# Replacements in a minibinder against a bacterial retropepsins domain-containing protein

The target was a retropepsins domain-containing protein from bacteria.

Target sequence: MKFQWKHGLIWISLTLGYDGQEYTIDNCIVDTGSASTAVDINIVPFNYQKPAIIKMLFGIGGGEQEVVSQEVDSLKLGQETFKNINIEFGDLAVDFGINGFIGTDLLSQFLLSIDFIKQEIMFSKQTE

Starting binder sequence: MTPEQRRLARKLVKAIRDDEGIVAALRYVRALLRAGASADEQNDVLARELPDLHFRVEKAPPNN

Co-folded model of the target and the binder:
């Protein structure tokens, strides 16, 4: 899939299935330096009736971010779909319009191919 | 729990029970942790006051 290369970061769109609805989320960063995948909490009408885990994420430089972990119906990255997975939701900073981070919790499941000349990223499942 | 921790815990429960917004609830959890209320203490409150919901606070991993 195509990516935007801006501010030294790799930006893609993803598709989130949540409570039977589908959301296209632009301006998500592919972040191999993050352990967790997170999206902005304001993307969805948060469902309090579903199980939730509240936790603190810690960034490089000592920043803290309170997040809520909840199961989502699906998350689509390119041609690859995760079903019934937990992701983090947080009140992400609106600087540069950041709507999410895709971390190594999901990225580690792929052969990740990045072509900066063509501005293309491939998420290839390994069969083993 | 200290009197301040109990006040914050009531606000956490109210934010979830009254649907005041999950961001408010997250902020009260953070405030409770900083005031010295452990995840276990907060979870005891949540289990007692909100038995119909499945919210829990996870222990933070060691930072830095």
């Amino acid at each position: 899939m195509k990516f935007q290369w801006k501010h030294g970061l790799i930006w893609i769109s993803l598709t989130l299935g949540y409570d039977g609805q589908e959301y296209t989320i632009d301006n998500c960063i592919v972040d191999t330096g993050s352990a967790s995948t997170a999206v902005d909490i304001n993307i969805v009408p948060f469902n309090y009736q579903k199980p939730a885990i509240i936790k603190m994420l810690f960034g490089i430089g000592g920043g803290e971010q309170e997040v809520v972990s909840q199961e989502v119906d699906s998350l689509k990255l390119g041609q690859e779909t995760f079903k019934n997975i937990n992701i983090e939701f947080g009140d992400l900073a609106v600087d540069f319009g950041i709507n999410g981070f895709i971390g190594t919790d999901l990225l580690s499941q792929f052969l990740l191919s990045i072509d900066f000349i063509k501005q293309e990223i491939m998420f290839s499942k390994q069969t083993e | 729990m200290t009197p301040e921790q109990r006040r914050l815990a009531r606000k956490l429960v109210k934010a979830i029970r009254d649907d005041e917004g999950i961001v408010a609830a997250l902020r009260y959890v953070r405030a409770l942790l900083r005031a010295g209320a452990s995840a276990d203490e907060q979870n005891d409150v949540l289990a007692r006051e909100l038995p119909d919901l499945h919210f829990r606070v996870e222990k933070a991993p060691p930072n830095n």

All structures and binding effects described here were computed predictions, and none was measured.

## E20->R

The first variant placed arginine at binder E20, a loop residue with no steady target contact. Swapped into the starting design, E20->R greatly boosted predicted binding, and this variant became the baseline.

R20 only grazed target Y48, so direct contacts did not explain the size of the gain. Trading a negative charge for a positive one may have suited the loop's surroundings.

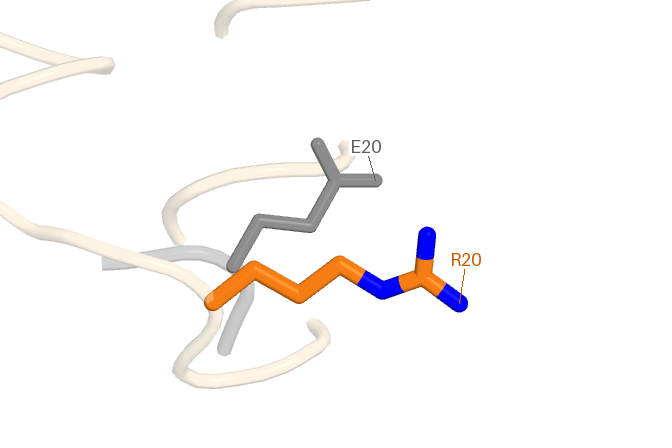
Binder E20->R, with the old side chain gray and the new one orange; target residues, blue in close-ups, were too distant to be drawn here. Here and below, any dashes link polar atoms that lie close in one sampled model; the description keeps to bonds found in a majority of the models.

## D19->F and L26->R

Binder D19, in the first helix, rested against target Y48, while L26, in the second, packed against target I54, E66, V67 and V68. Following D19->F and L26->R, the target was predicted to be bound far more weakly, and the baseline stood.

The complex could not be modelled with confidence. Forcing a charge into leucine's largely nonpolar site was a plausible cause, but neither replacement was tested alone.

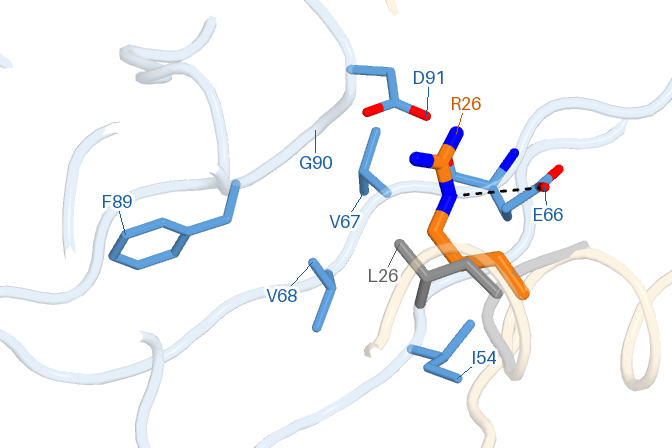
Binder L26->R among target I54, E66, V67, V68, F89 and D91.

## G21->D and L33->F

This variant combined G21->D, at a binder loop residue that brushed target Y48, with L33->F, at a second-helix residue lying on target M56. The pair helped predicted binding, and both replacements entered the baseline.

D21 made a backbone hydrogen bond to target Y48, and F33 stayed on M56. Binder R20 gained packing and a backbone hydrogen bond with Y48, while binder D19 lost its contact there. A better-seated loop or a broader nonpolar surface against methionine could have been responsible.

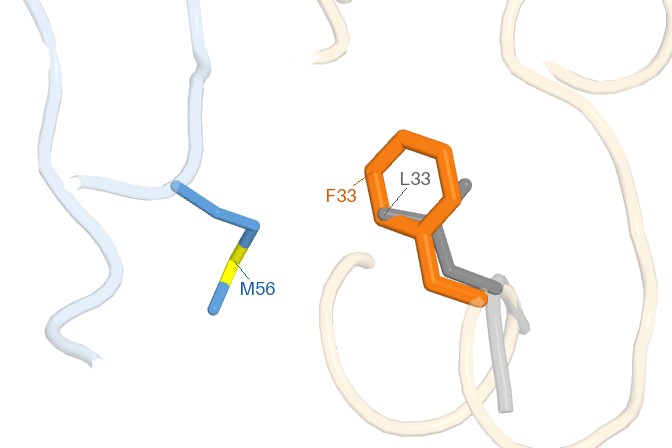
Binder L33->F beside target M56.

## R20->K

Binder R20 now lay against target Y48 and hydrogen-bonded to it through the backbone. The modelled interaction of the R20->K variant kept about the strength of the baseline, and arginine was retained.

K20 preserved both contacts, suggesting that either long, positive side chain could serve. The salt bridge from binder R30 to target E64 and the packing of binder F33 on target M56 disappeared without evident cost.

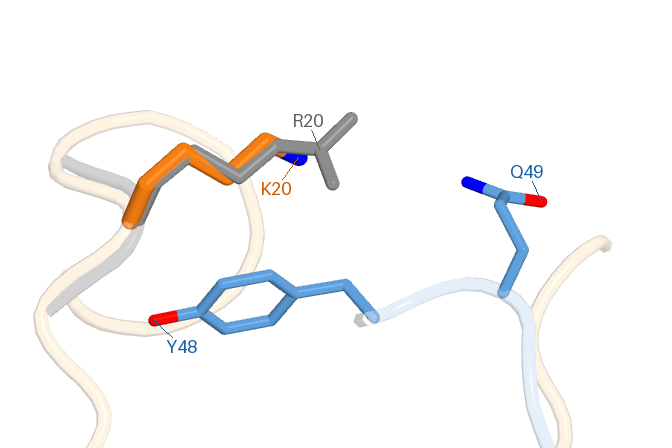
Binder R20->K beside target Y48 and Q49.

## I22->F and R56->Y

Binder I22, in the second helix, nestled against target I41, F46 and Y48, with a backbone hydrogen bond to Y48. Binder R56, in the strand, paired with the backbone of target A52 and I54 and touched I53. As a result of I22->F and R56->Y, much predicted affinity was lost, and neither was kept.

No reliable bound arrangement emerged. Phenylalanine may have been too bulky for the isoleucine site, although the strand replacement could also have contributed.

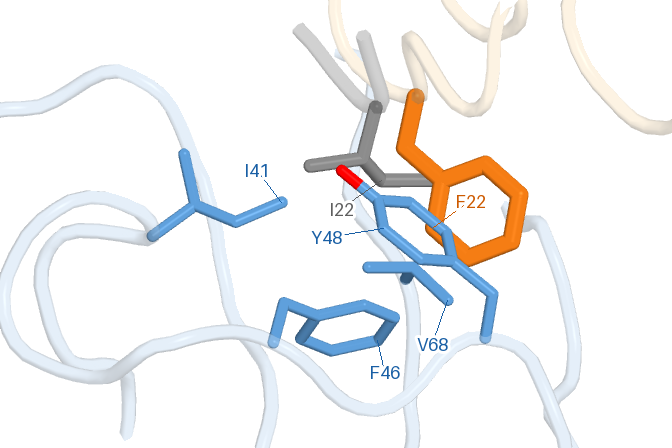
Binder I22->F among target I41, F46, Y48 and V68.

## L53->Y

Binder L53, in a loop, made only glancing contact with target Y48 and Q49. Introduced into the baseline, L53->Y left predicted binding about the same and was not carried forward.

Y53 packed against target Y48. This added contact was probably too peripheral to matter much.

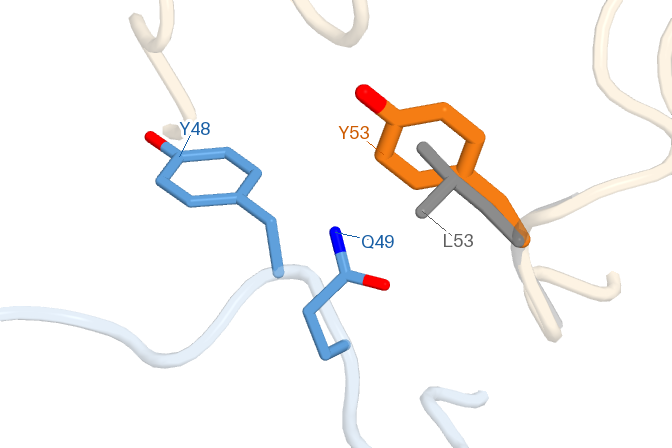
Binder L53->Y beside target Y48 and Q49.

## N63->F

Binder N63, in the C-terminal tail, had no lasting target contact in the baseline. Following N63->F, the target was predicted to be bound about as well as before, so asparagine stayed.

F63 found no steady partner either. The end of the chain was perhaps too mobile to hold an aromatic ring against the target.

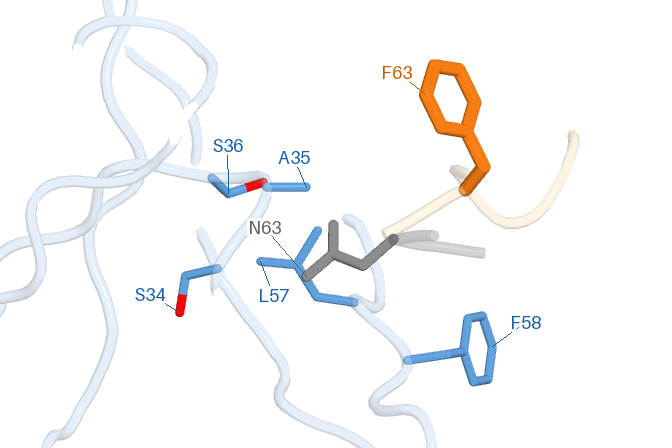
Binder N63->F with target S34, A35, S36, L57 and F58.

## F55->M

The replacement F55->M altered a binder strand residue that lay across target F46, Y48, A52 and I54. It made little difference to predicted binding, and the baseline kept phenylalanine.

M55 held on to F46, A52 and I54 but left Y48, which binder I16 and L53 now packed against. A long, flexible nonpolar side chain apparently filled enough of the space, possibly with help from those neighbours.

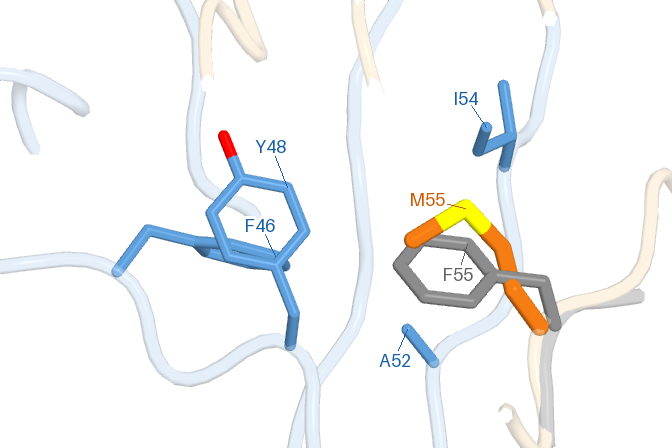
Binder F55->M among target F46, Y48, A52 and I54.

## L26->K

Binder L26 sat against target I54, E66, V67 and V68. The modelled interaction of the L26->K variant lost strength against the baseline, and leucine remained.

K26 kept those neighbours and formed a salt bridge with target D91, but binder R27 lost its own bridge to D91 and binder V23 shifted from D91 to target I41. New contacts from binder E58 and K59 to target M56 and F58, respectively, did not compensate. Lysine probably displaced an existing charge pair while fitting the nonpolar site less well.

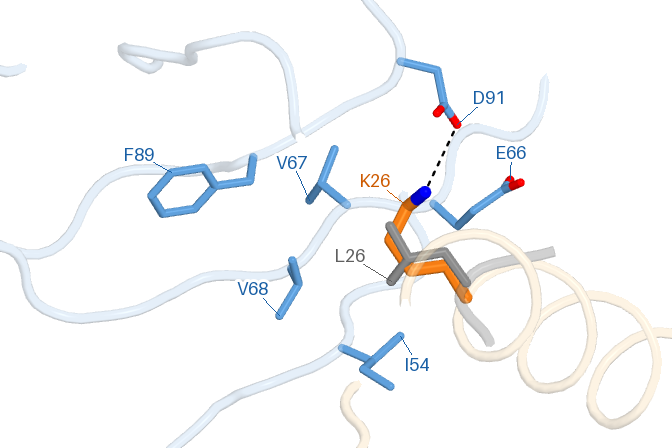
Binder L26->K among target I54, E66, V67, V68, F89 and D91.

## H54->K and E58->R

Binder H54 and E58 flanked the strand. H54 touched target P51 and paired with the backbone of A52, while E58 touched target I53 and paired with the backbone of I54. With H54->K and E58->R, predicted affinity was neither appreciably gained nor lost, and the baseline was unchanged.

All of those contacts survived, and R58 also reached target K55. These positions likely worked mainly through their backbones, which would explain why even a charge reversal was tolerated.

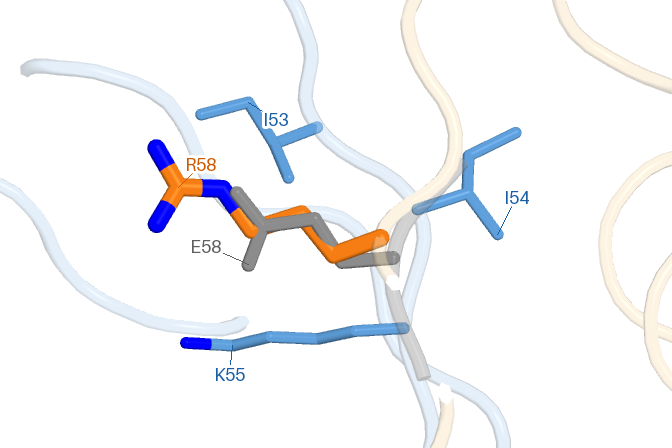
Binder E58->R beside target I53, I54 and K55.

## I22->T

Binder I22 occupied the patch formed by target I41, F46 and Y48. Swapped into the baseline, I22->T severely impaired predicted binding and was set aside.

T22 kept the backbone hydrogen bond to Y48 and added a side-chain one, but it packed only against I41. Binder D21 lost its hydrogen bond to Y48, while binder I16 came into contact with that ring. The new polar bond apparently could not repay the loss of hydrophobic packing against the aromatic residues.

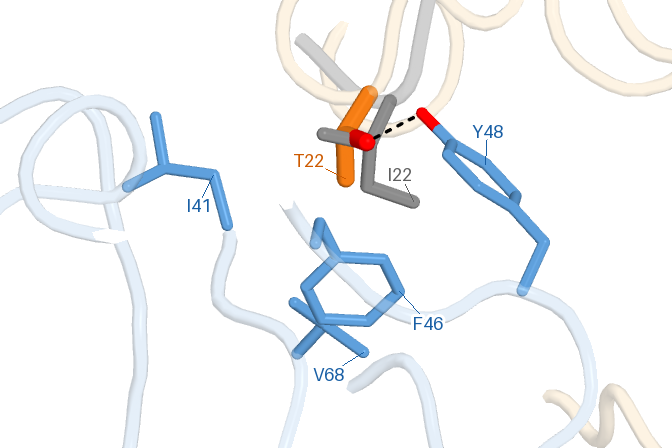
Binder I22->T among target I41, F46, Y48 and V68.

## L26->E and A60->M

Binder L26 contacted target I54, E66, V67 and V68, and A60, in the binder's tail, touched target K55. Following L26->E and A60->M, the target was predicted to be bound less well than by the baseline, and both were dropped.

E26 traded packing on V68 for a hydrogen bond to its backbone, and binder I22 took up contact with V68. M60 lay against target L57. Partly burying a carboxylate near target E66 and D91 was a likely penalty, though the two effects were not separated.

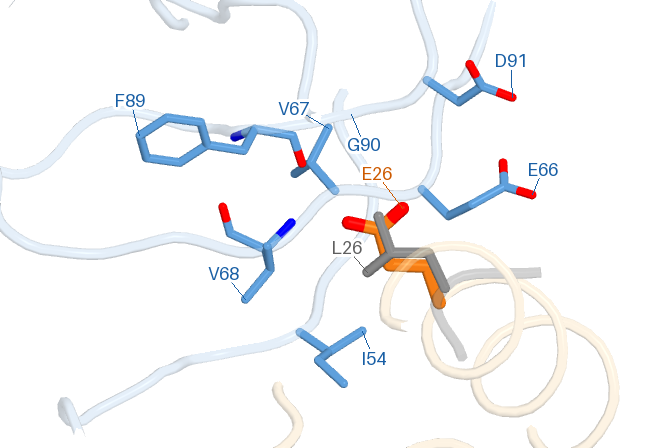
Binder L26->E among target I54, E66, V67, V68, F89 and D91.

## N63->L

The replacement N63->L put an aliphatic side chain at a binder tail position with no stable target partner. It did not noticeably change predicted binding and was not adopted.

L63 remained unengaged, as phenylalanine had. Hydrophobicity alone seemed insufficient to draw this position onto the target.

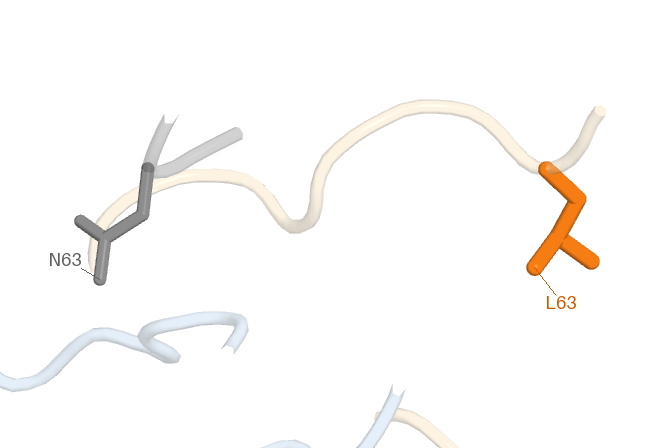
Binder N63->L, with the old binder laid onto the new pose and no target residue near enough to be drawn.

## I22->R and R34->L

Binder I22 packed against target I41, F46 and Y48, and R34, further along the same helix, formed a salt bridge with target E64. The modelled interaction of the variant carrying I22->R and R34->L was far weaker than the baseline's, and neither replacement was retained.

The binder could not be placed on the target with confidence. A large charged group at the hydrophobic patch, the removal of a salt bridge, or both could have accounted for this.

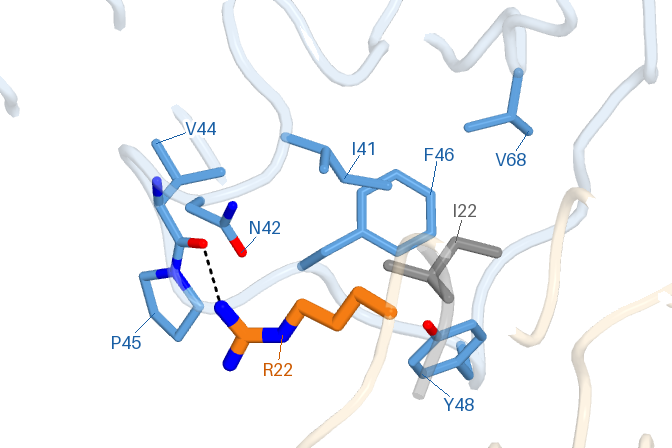
Binder I22->R among target I41, N42, F46, Y48 and V68.

## L26->Y

Binder L26 covered target I54 along with E66, V67 and V68. As a result of L26->Y, predicted affinity was lost, so the baseline kept leucine.

Y26 hydrogen-bonded to the backbone of target D91 but no longer packed against I54. Binder V23 lost contact with D91, and binder I22 gained contact with V68. The long, flat ring seemed a poorer fit than a compact aliphatic side chain.

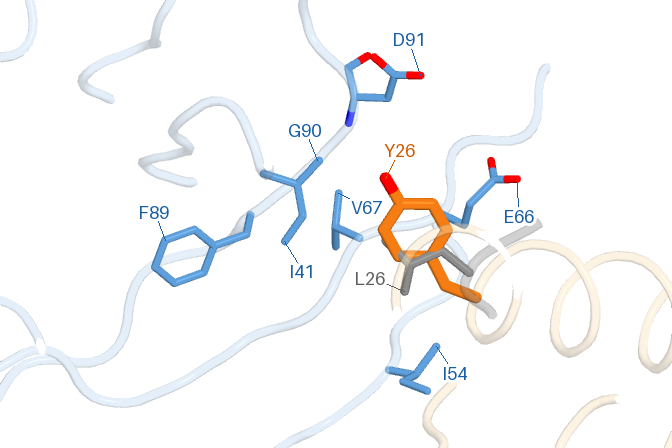
Binder L26->Y among target I41, I54, E66, V67, F89 and D91.

## D21->V and L53->M

Binder D21 made a backbone hydrogen bond to target Y48, and binder L53 lightly touched target Y48 and Q49. Introduced together into the baseline, D21->V and L53->M sharply impaired predicted binding and were discarded.

The modelled complex was too uncertain for contacts to be read. Beta-branched valine may have disfavored a loop shape open to glycine and aspartate. The earlier tolerance of tyrosine at position 53 was consistent with this, but did not rule out an effect of methionine.

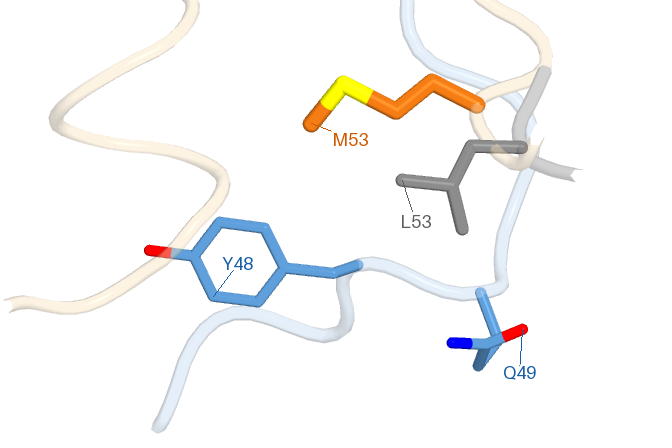
Binder L53->M beside target Y48 and Q49, with the variant laid onto the earlier design's pose.

## A60->L

Binder A60 offered only a methyl group to target K55. Following A60->L, the target was predicted to be bound better, and this variant became the baseline.

L60 packed against target M56 and F58, while binder E58 lost its contact with target I53. Leucine probably anchored the tail on a hydrophobic patch beyond alanine's reach. Methionine here had met target L57 instead, and its own effect had been obscured by the accompanying L26->E.

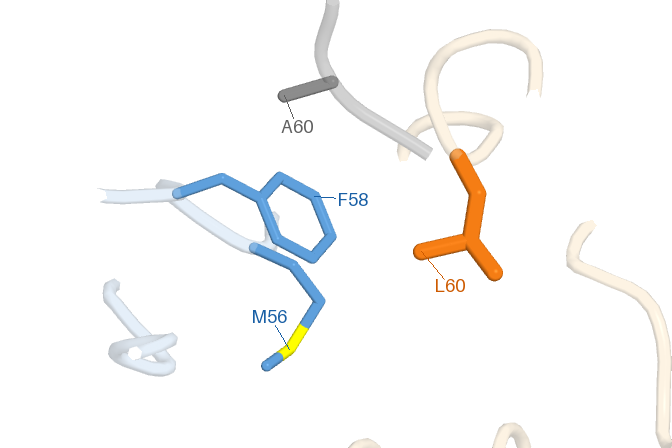
Binder A60->L beside target M56 and F58, with the old binder laid onto the new pose.

## R20->T and F55->V

This variant paired R20->T, at a binder loop residue holding target Y48, with F55->V, at the strand residue spanning target F46, Y48, A52 and I54. The pair badly hurt predicted binding, and the baseline stood.

T20 had no steady contact, and V55 reached only I54. Binder D21, L26 and E58 also lost contacts with target Y48, V68 and K55, respectively, and new packing by binder I16, L53 and E58 did not make up for this. The shorter side chains probably loosened the grip around Y48, though neither could be blamed alone.

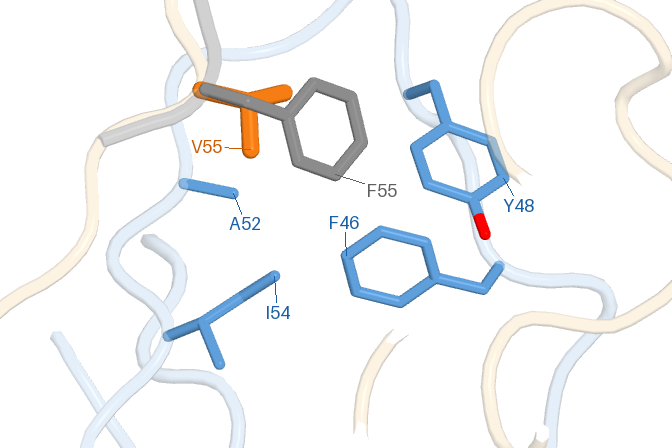
Binder F55->V among target F46, Y48, A52 and I54.

## L26->K alongside L60

In the baseline carrying L60, binder L26 still rested on target I54, E66, V67 and V68. The modelled interaction of the L26->K variant lost strength against this baseline too, and leucine was kept.

K26 again bridged to target D91, while binder V23 and R27 lost their contacts with it. Binder I22 gained target V68, and the contacts of binder E58 shifted. The repeated pattern suggested a local cost of lysine, whichever residue occupied position 60.

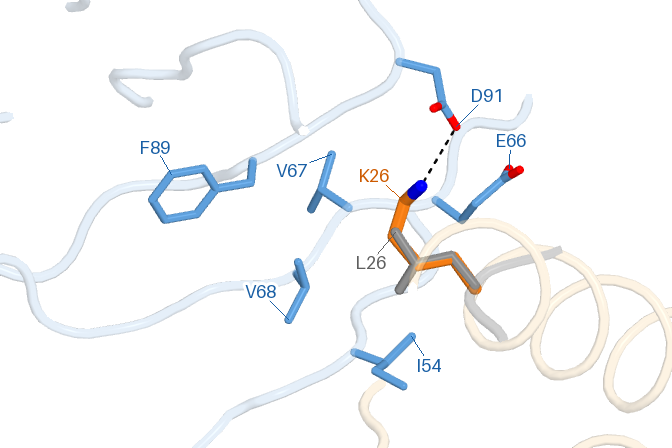
Binder L26->K with target I54, E66, V67, V68, F89 and D91.

## The resulting design

The best design carried E20->R, G21->D, L33->F and A60->L. It had a confidently modelled interface and was predicted to bind far better than the starting design.

Final binder sequence: MTPEQRRLARKLVKAIRDDRDIVAALRYVRALFRAGASADEQNDVLARELPDLHFRVEKLPPNN

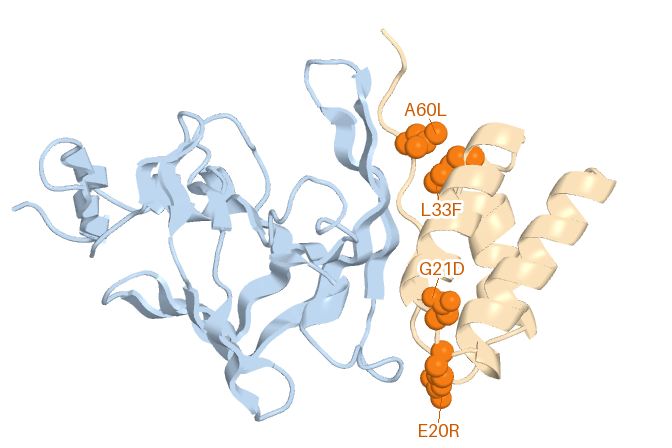
The whole final complex, with the target pale blue, the binder pale orange and side chains that differ from the start shown as orange spheres.

## What the predictions favored

The predictions favored medium-sized aliphatic side chains at two sites on the binder's second helix: I22 against target I41, F46 and Y48, and L26 against target I54 and E66 to V68. Around them, binder F33 covered target M56, and binder R27, R30 and R34 paired with the acidic target residues D91, E64 and E66.

Near target Y48, the favored binder loop had arginine or lysine at position 20 and aspartate at 21, although aspartate was tested only together with F33. Binder residues 54 to 58 paired with the backbone of target A52 and I54, with a large nonpolar side chain, phenylalanine or methionine, at 55. Leucine at 60 extended the interface onto target M56 and F58, whereas hydrophobic residues at 63 added nothing.

The replacements to avoid were polar, charged or aromatic residues at binder positions 22 and 26, where a new hydrogen bond or salt bridge never restored predicted binding. On the weaker evidence of paired replacements, the predictions also disfavored short beta-branched residues at 20, 21 and 55.